Designing a minibinder against an M67 family metallopeptidase

The target was an M67 family metallopeptidase from Nitrospirota, possibly a single domain of it. Its site was formed by helices and loops that mixed hydrophobic side chains with acidic and basic ones.

Target sequence: MVADLIIPRQILDDIIAHANELTPYECCGLLAGTNGVVSHLYRTKNIVAMEGAQNLSSFDSAKASHLERLSPAERAEIAFVMDMQDFSSAKKDMRNNGLDLQVVYHSHPQDPARPSVTDIKIATDYEEIWPKINLPIPAYLLVSLMNSEPDVKTYWIKSGHVTLADVLIR

Starting minibinder, 66 residues: MKVIIYAFPYRDRDGKLRYSLIIVVIDDDDDDDDGIQLMQMFVSASKFEEIKKEAKKRGYTLIFKR

Computed backbone of the complex, before any changes:
């Protein structure tokens, strides 16, 4: 049988657990593997978006985390996303283990398991970015907790077009 | 160090022009991939004008997407 993705049951259970731990806030993370076969899960922190002024002069070159030096007002313009240190650590671990990014996941505590307009825009903006940082374009997995039973759906998002991914749990 | 800013214009739910910025920071002092940092910001048009001026001043690459 040919599915787009194969996700181990234990990894799916861990994603749902992550979503429940973070409610009422969204969780996010990464699934890695090879050729659609997922083998690794990386939980990542979700940085809450803030509005306000951001001054590019607060970007520092070098090895320092640039975001930690921002004032509260400067951080107010940061909308997303995944913690950059968590992402960088996961990318290094993937490289060390010969893995590729397969899935980016997040949760909807109070919304259906469908990409929002914002989710689609983010995926579309990143479509050309993933290859530039030597990662494949991932699928997008959503966990909805709006009902008593979790609903999990996985999507391909290409040029703003959303299609359901064929996922086998085993 | 290399900084590339990808700027994607969009309209928010109130119809105001804003920009989604994806900022790629490449630290070329490190031989492995953990030197790549990604950040995404959603900024007002006025804030984007400030960012454009600062990017030019610092020699950052700005790529405007449509």
């Amino acid at each position: 049988m040919v599915a787009d993705l194969i996700i181990p049951r234990q990894i799916l259970d861990d994603i749902i657990a992550h979503a429940n731990e973070l409610t009422p806030y969204e969780c996010c993370g990464l699934l890695a593997g090879t050729n659609g076969v997922v083998s690794h899960l990386y939980r990542t922190k979700n940085i809450v978006a803030m509005e306000g002024a951001q001054n590019l002069s607060s970007f520092d070159s070098a090895k320092a985390s640039h975001l930690e030096r921002l004032s509260p007002a400067e951080r107010a313009e940061i909308a997303f996303v995944m913690d950059m240190q968590d992402f960088s650590s996961a990318k290094k671990d993937m490289r060390n283990n010969g893995l590729d990014l397969q899935v980016v996941y997040h949760s909807h505590p109070q919304d259906p398991a469908r990409p929002s307009v914002t989710d689609i825009k983010i995926a579309t903006d990143y479509e050309e970015i993933w290859p530039k940082i030597n990662l494949p374009i991932p699928a997008y997995l959503l966990v909805s907790l709006m009902n008593s039973e979790p609903d999990v759906k996985t999507y391909w998002i290409k040029s703003g077009h959303v299609t359901l991914a064929d996922v086998l749990i085993r | 160090m290399k900084v590339i800013i990808y700027a994607f214009p969009y309209r928010d739910r109130d119809g105001k022009l804003r920009y989604s910025l994806i900022i790629v920071v490449i630290d070329d002092d490190d031989d492995d991939d953990d030197g790549i940092q990604l950040m995404q910001m959603f900024v007002s048009a006025s804030k984007f004008e400030e960012i454009k001026k600062e990017a030019k001043k610092r020699g950052y690459t700005l790529i405007f997407k449509r």

The binder met the site mainly through three strands. All structures and outcomes were computed, not measured. Each mutant was made from the best design so far, called the parent. Residues below are the binder's unless marked as the target's.

D34H+E54K was predicted to preserve the parent's affinity. Loop residue 34 still lay against target K92, while helix residue 54 let go of target L56. The binder shifted and F42 lost its backbone hydrogen bond to target E77, at no apparent net cost. The parent was kept.

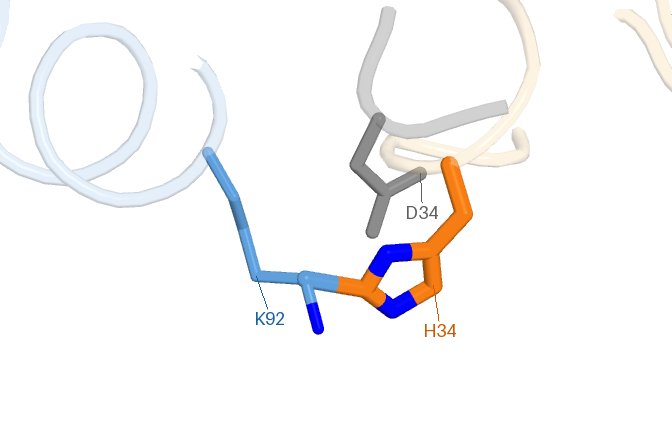
D34H beside target K92, with the old side chain gray, the new one orange and target residues blue. Only one of the repeated predictions is pictured each time, with dashes for its possible hydrogen bonds; the text follows the consensus of the predictions, so the two can differ.

The I22R+E54G mutant was judged far worse than the parent in modelled binding, and could not be placed reliably on the target. I22, on the second strand, had rested on target D125, Y126 and I129. Arginine may have fitted that partly hydrophobic patch poorly, or glycine may have destabilized the helix while removing its contact with target L56.

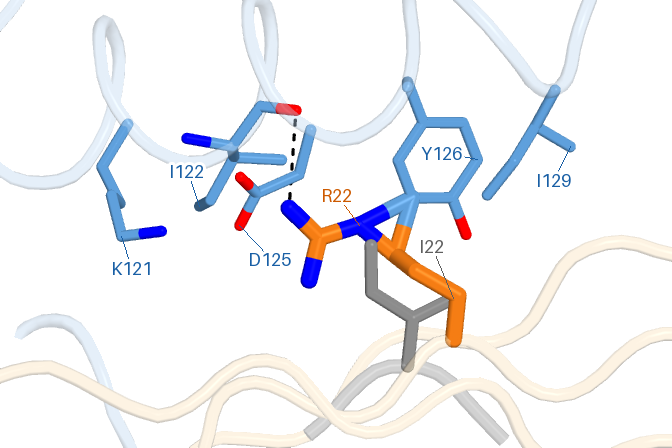
I22R among target D125, Y126 and I129.

Q37L+Q40F+K47L came out as likely on par with the parent, which stayed. On the third strand, residue 37 still met target M84, and residue 40 still met target I122 and Y126. Helix residue L47 reached target K63, and a shift moved the R18 salt bridge from target E77 to E74.

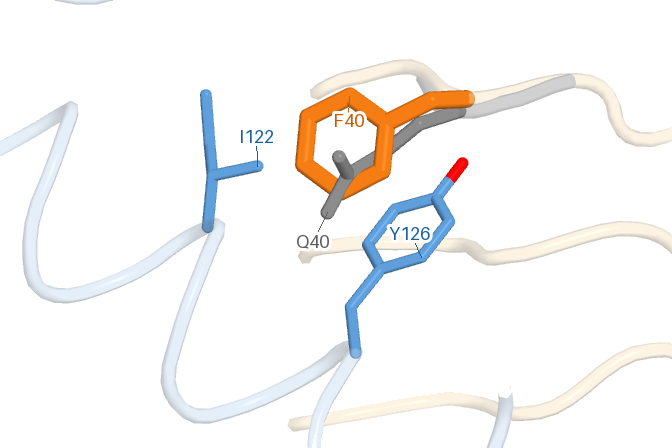
Q40F with target I122 and Y126.

If tested, S20H+M41L was expected to come out far ahead of the parent, and it became the new parent. On the second strand, histidine kept serine's hydrogen bond to target D125 and added packing against target I122, D125 and Y126. On the third, M41 had only grazed target E77, whereas leucine lay against target Q54, L56 and F59. The binder shifted, and Q40 gained a hydrogen bond to target Y126. Both mutations plausibly buried more surface, but their contributions could not be separated.

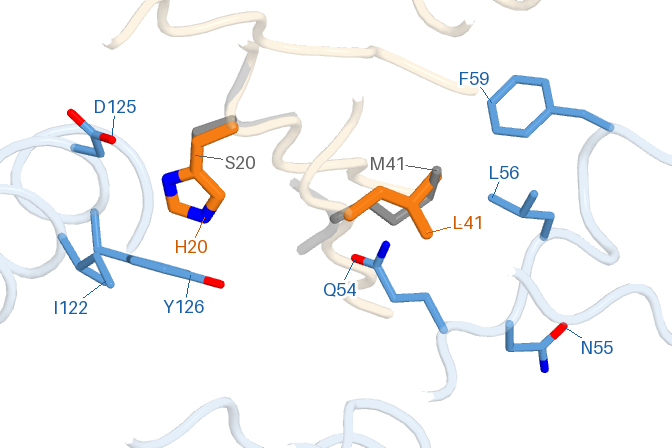
S20H+M41L with target Q54, L56, F59, I122, D125 and Y126.

For L38Y+V43Y, both on the third strand, the prediction was a setback. L38 had nestled among target M84, F87 and I133; tyrosine met target F59 and M84 instead, while Y43 merely brushed target E74. The larger rings may have displaced the strand, since Q40 also lost target Y126.

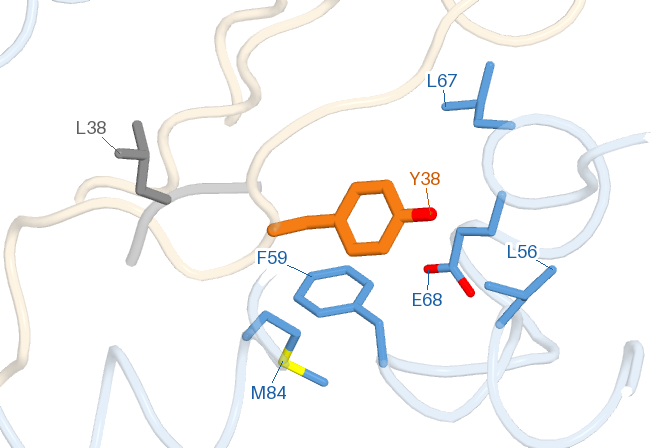
L38Y near target F59 and M84.

In the model, R13A+H20K+I36V seemed to bind far less strongly than the parent. Loop residue 13 kept its backbone hydrogen bond to target E77, and strand residue 36 still touched target I133. K20 formed a salt bridge with target D125 but lost histidine's packing, suggesting that a charge pair could not replace the ring, although the mutation was not isolated.

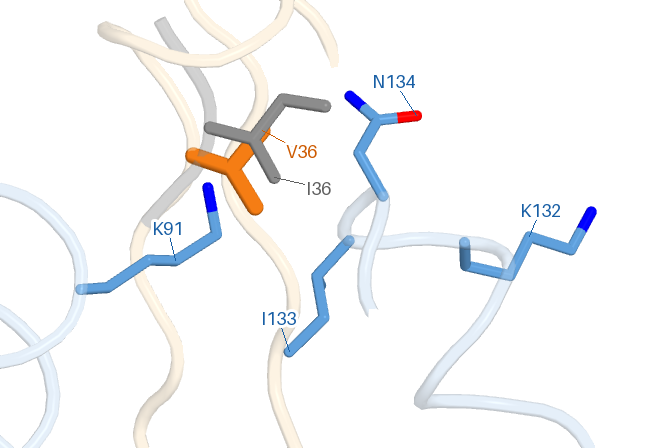
I36V near target K132, I133 and N134.

D12N+V25I was predicted to leave affinity about unchanged, and was not carried forward. Residue 12, on the first strand, remained at the fringe near target E77. I25, on the second, gained contact with target S58, without evident benefit.

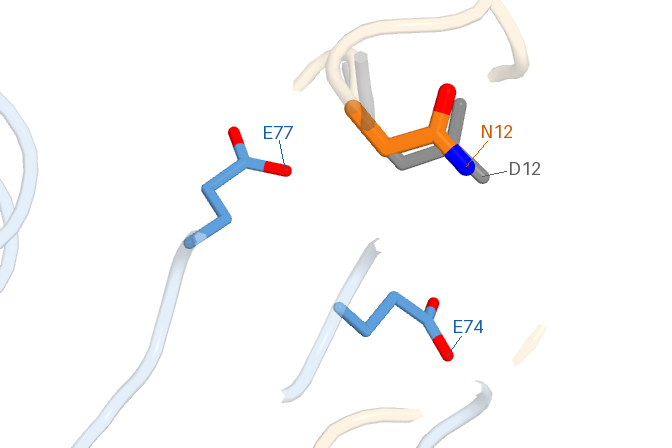
D12N beside target E74 and E77.

Set against the parent, Q40Y+L41S was judged worse in predicted binding. Y40 exchanged the hydrogen bond to target Y126 for one to the backbone of target M82. The small S41 gave up leucine's packing on target Q54, L56 and F59. Either change could have been responsible.

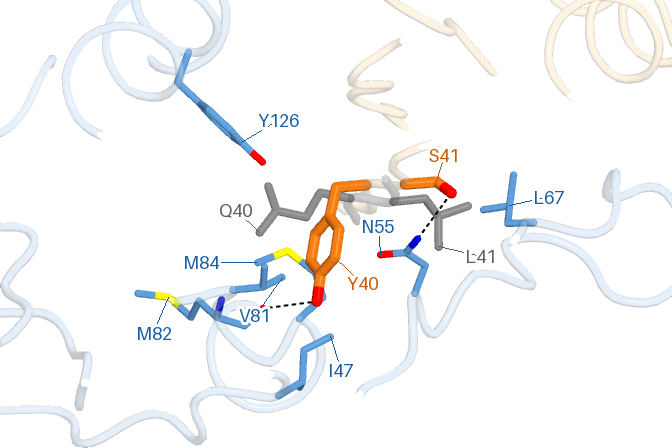
Q40Y+L41S with target L67, V81, M82, M84 and Y126.

Y10H+I23R was computed to be a looser binder than the parent. On the first strand, H10 turned a glancing contact into packing on target K121 and added a hydrogen bond to target D125. On the second, R23 retained target F59 and paired with target D60. The binder shifted, but these added contacts did not explain the decline.

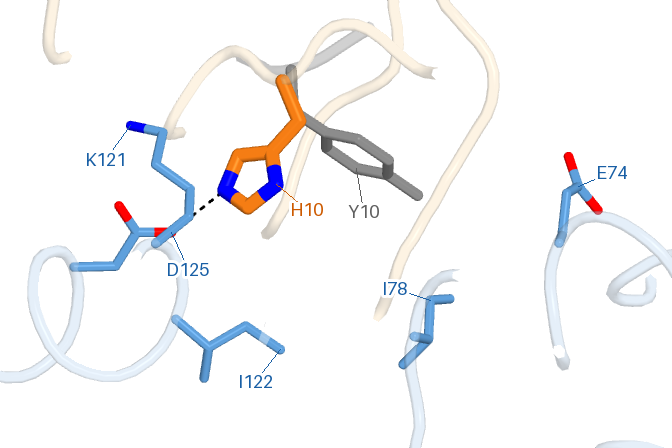
Y10H near target I78, K121 and D125.

In a test, L41E+I51T would be expected to finish level with the parent, which was retained. E41 lost leucine's packing and only skimmed target H66, and helix residue 51 lost target F59. L41 therefore looked dispensable, hinting that positions 20 and 40 had mattered more in the earlier pairs involving position 41.

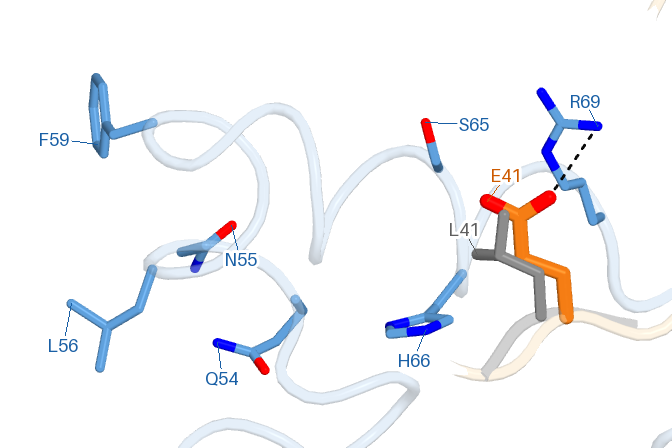
L41E with target Q54, L56, F59 and H66.

D34L+L38F+I51M amounted to a predicted setback. Leucine removed the D34 salt bridge to target K91 and its contact with target R95. F38 kept its neighbors and added target Y126, and residue 51 still met target F59. Losing an acid beside basic residues was one plausible cause, and extra bulk at 38 another.

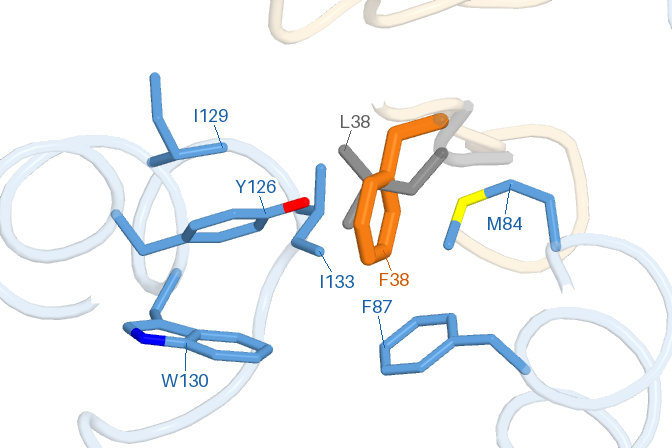
L38F among target M84, F87, Y126 and I133.

Y6D+D12E appeared, by computation, to bind much more weakly than the parent. On the first strand, Y6 had lain against target I129 and K132. Aspartate formed a salt bridge with that lysine but sat close to target E128, while E12 approached target E74. Repulsion between like charges and loss of the ring probably outweighed the new pairing.

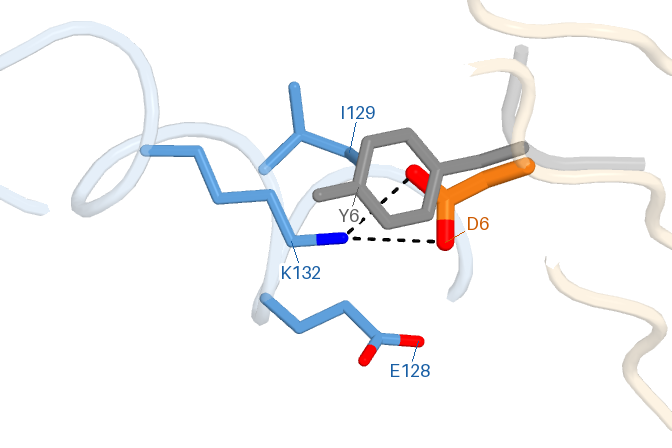
Y6D with target E128, I129 and K132.

D34S+Q40M+L41E was predicted to reduce affinity sharply. S34 lost the salt bridge to target K91, M40 touched target Y126 without hydrogen bonding, and E41 moved to target L67 and E68. Since L41E had been tolerated before, the lost polar interactions were the likelier causes.

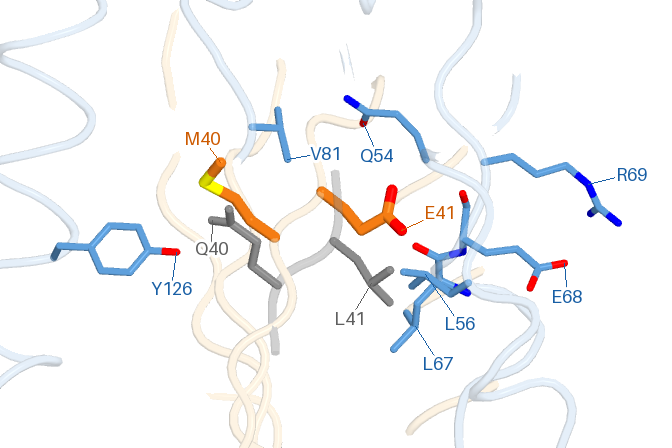
Q40M+L41E with target L56, L67, E68 and Y126.

The M39E+K47V+K65R mutant was judged better in computed binding, and it replaced the parent. On the third strand, M39 had made only faint contacts, whereas glutamate packed against target S58 and hydrogen bonded to it. Loop residue R65 kept the salt bridge to target E128 and added packing there, while helix residue 47 lost target E68. Either of the closer polar contacts could have supplied the gain.

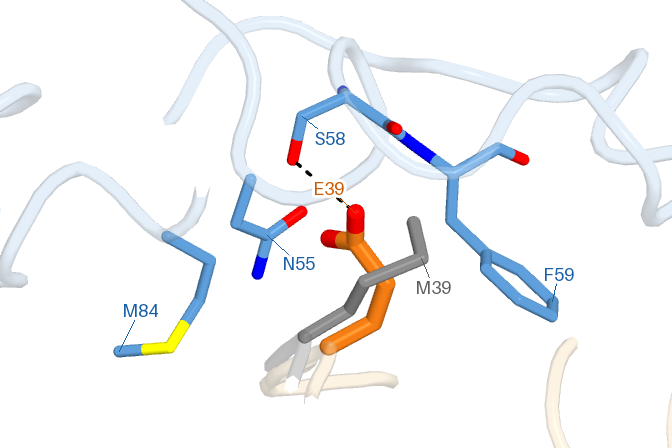
M39E near target N55, S58 and M84.

F8L+E39Q+R66M was rated as likely to bind far more loosely than this parent. Q39 lost the hydrogen bond to target S58, perhaps because an amide is a weaker acceptor than a carboxylate. First-strand residue 8 still met target D125, though without its ring, and terminal residue 66 lost a light touch on target T124. Each might have contributed.

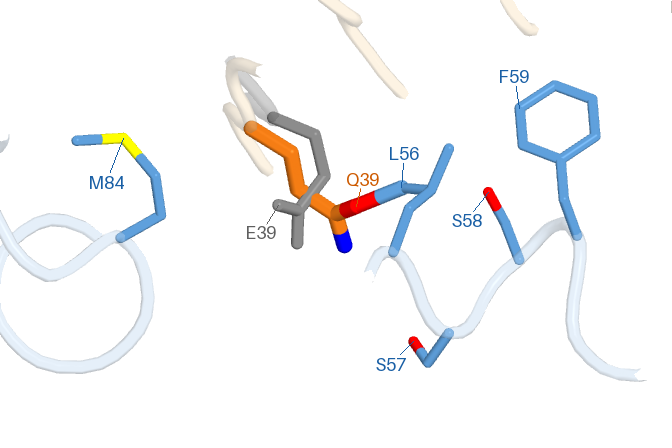
E39Q near target L56, S57, S58 and M84.

If tested, V3I+R18K was expected to fall behind the parent. First-strand residue 3 had no lasting target contact in either form, and on the second strand K18 kept arginine's packing and salt bridge with target E74. The contacts left this result unexplained.

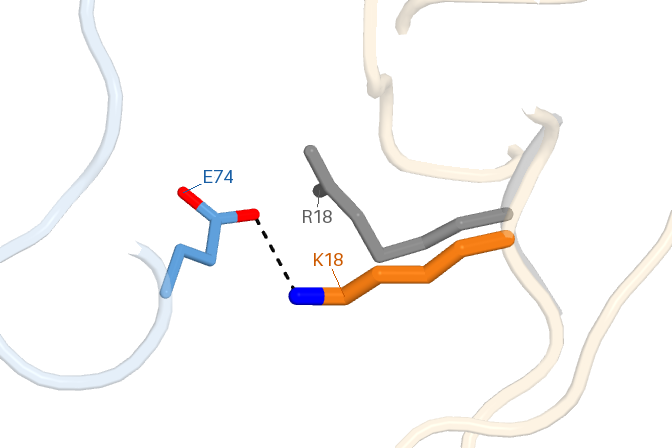
R18K beside target E74.

The best design carried S20H+M39E+M41L+K47V+K65R and was predicted to bind far better than the start, with a confidently modelled interface.

Final sequence: MKVIIYAFPYRDRDGKLRYHLIIVVIDDDDDDDDGIQLEQLFVSASVFEEIKKEAKKRGYTLIFRR

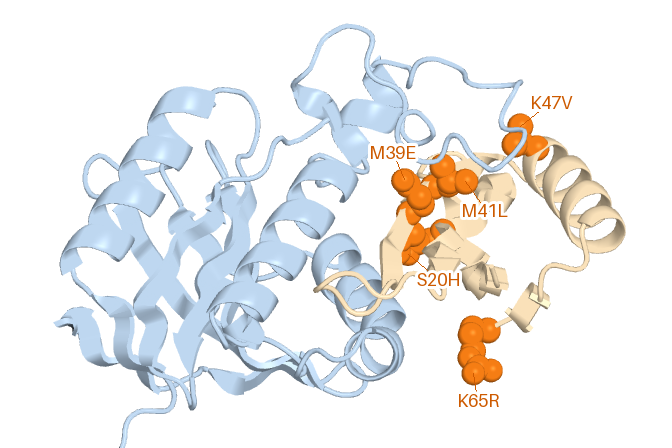
The final complex, with the target pale blue, the binder pale orange and side chains that differ from the start as orange spheres.

Overall, the predictions favored strands covering target I122, D125, Y126 and I129, with a histidine at 20 that both packed and hydrogen bonded, isoleucine at 22, and aromatic rings at 6, 8 and 42. Glutamine at 40 suited target Y126, although phenylalanine was tolerated in the starting design. Aliphatic residues at 36 and 38 covered target I133 and F87, while position 41 appeared more forgiving.

Around that center, they favored matched polar partners: D34 for target K91 and R95, E39 for target S58, R18 for target E74, and R65 for target E128. They disfavored mutants with long basic side chains at 20 or 22, aromatic rings at 38, an acid at 6 beside target E128, or loss of the paired acids at 34 and 39. Because the mutations came in groups, each of these preferences remained an inference.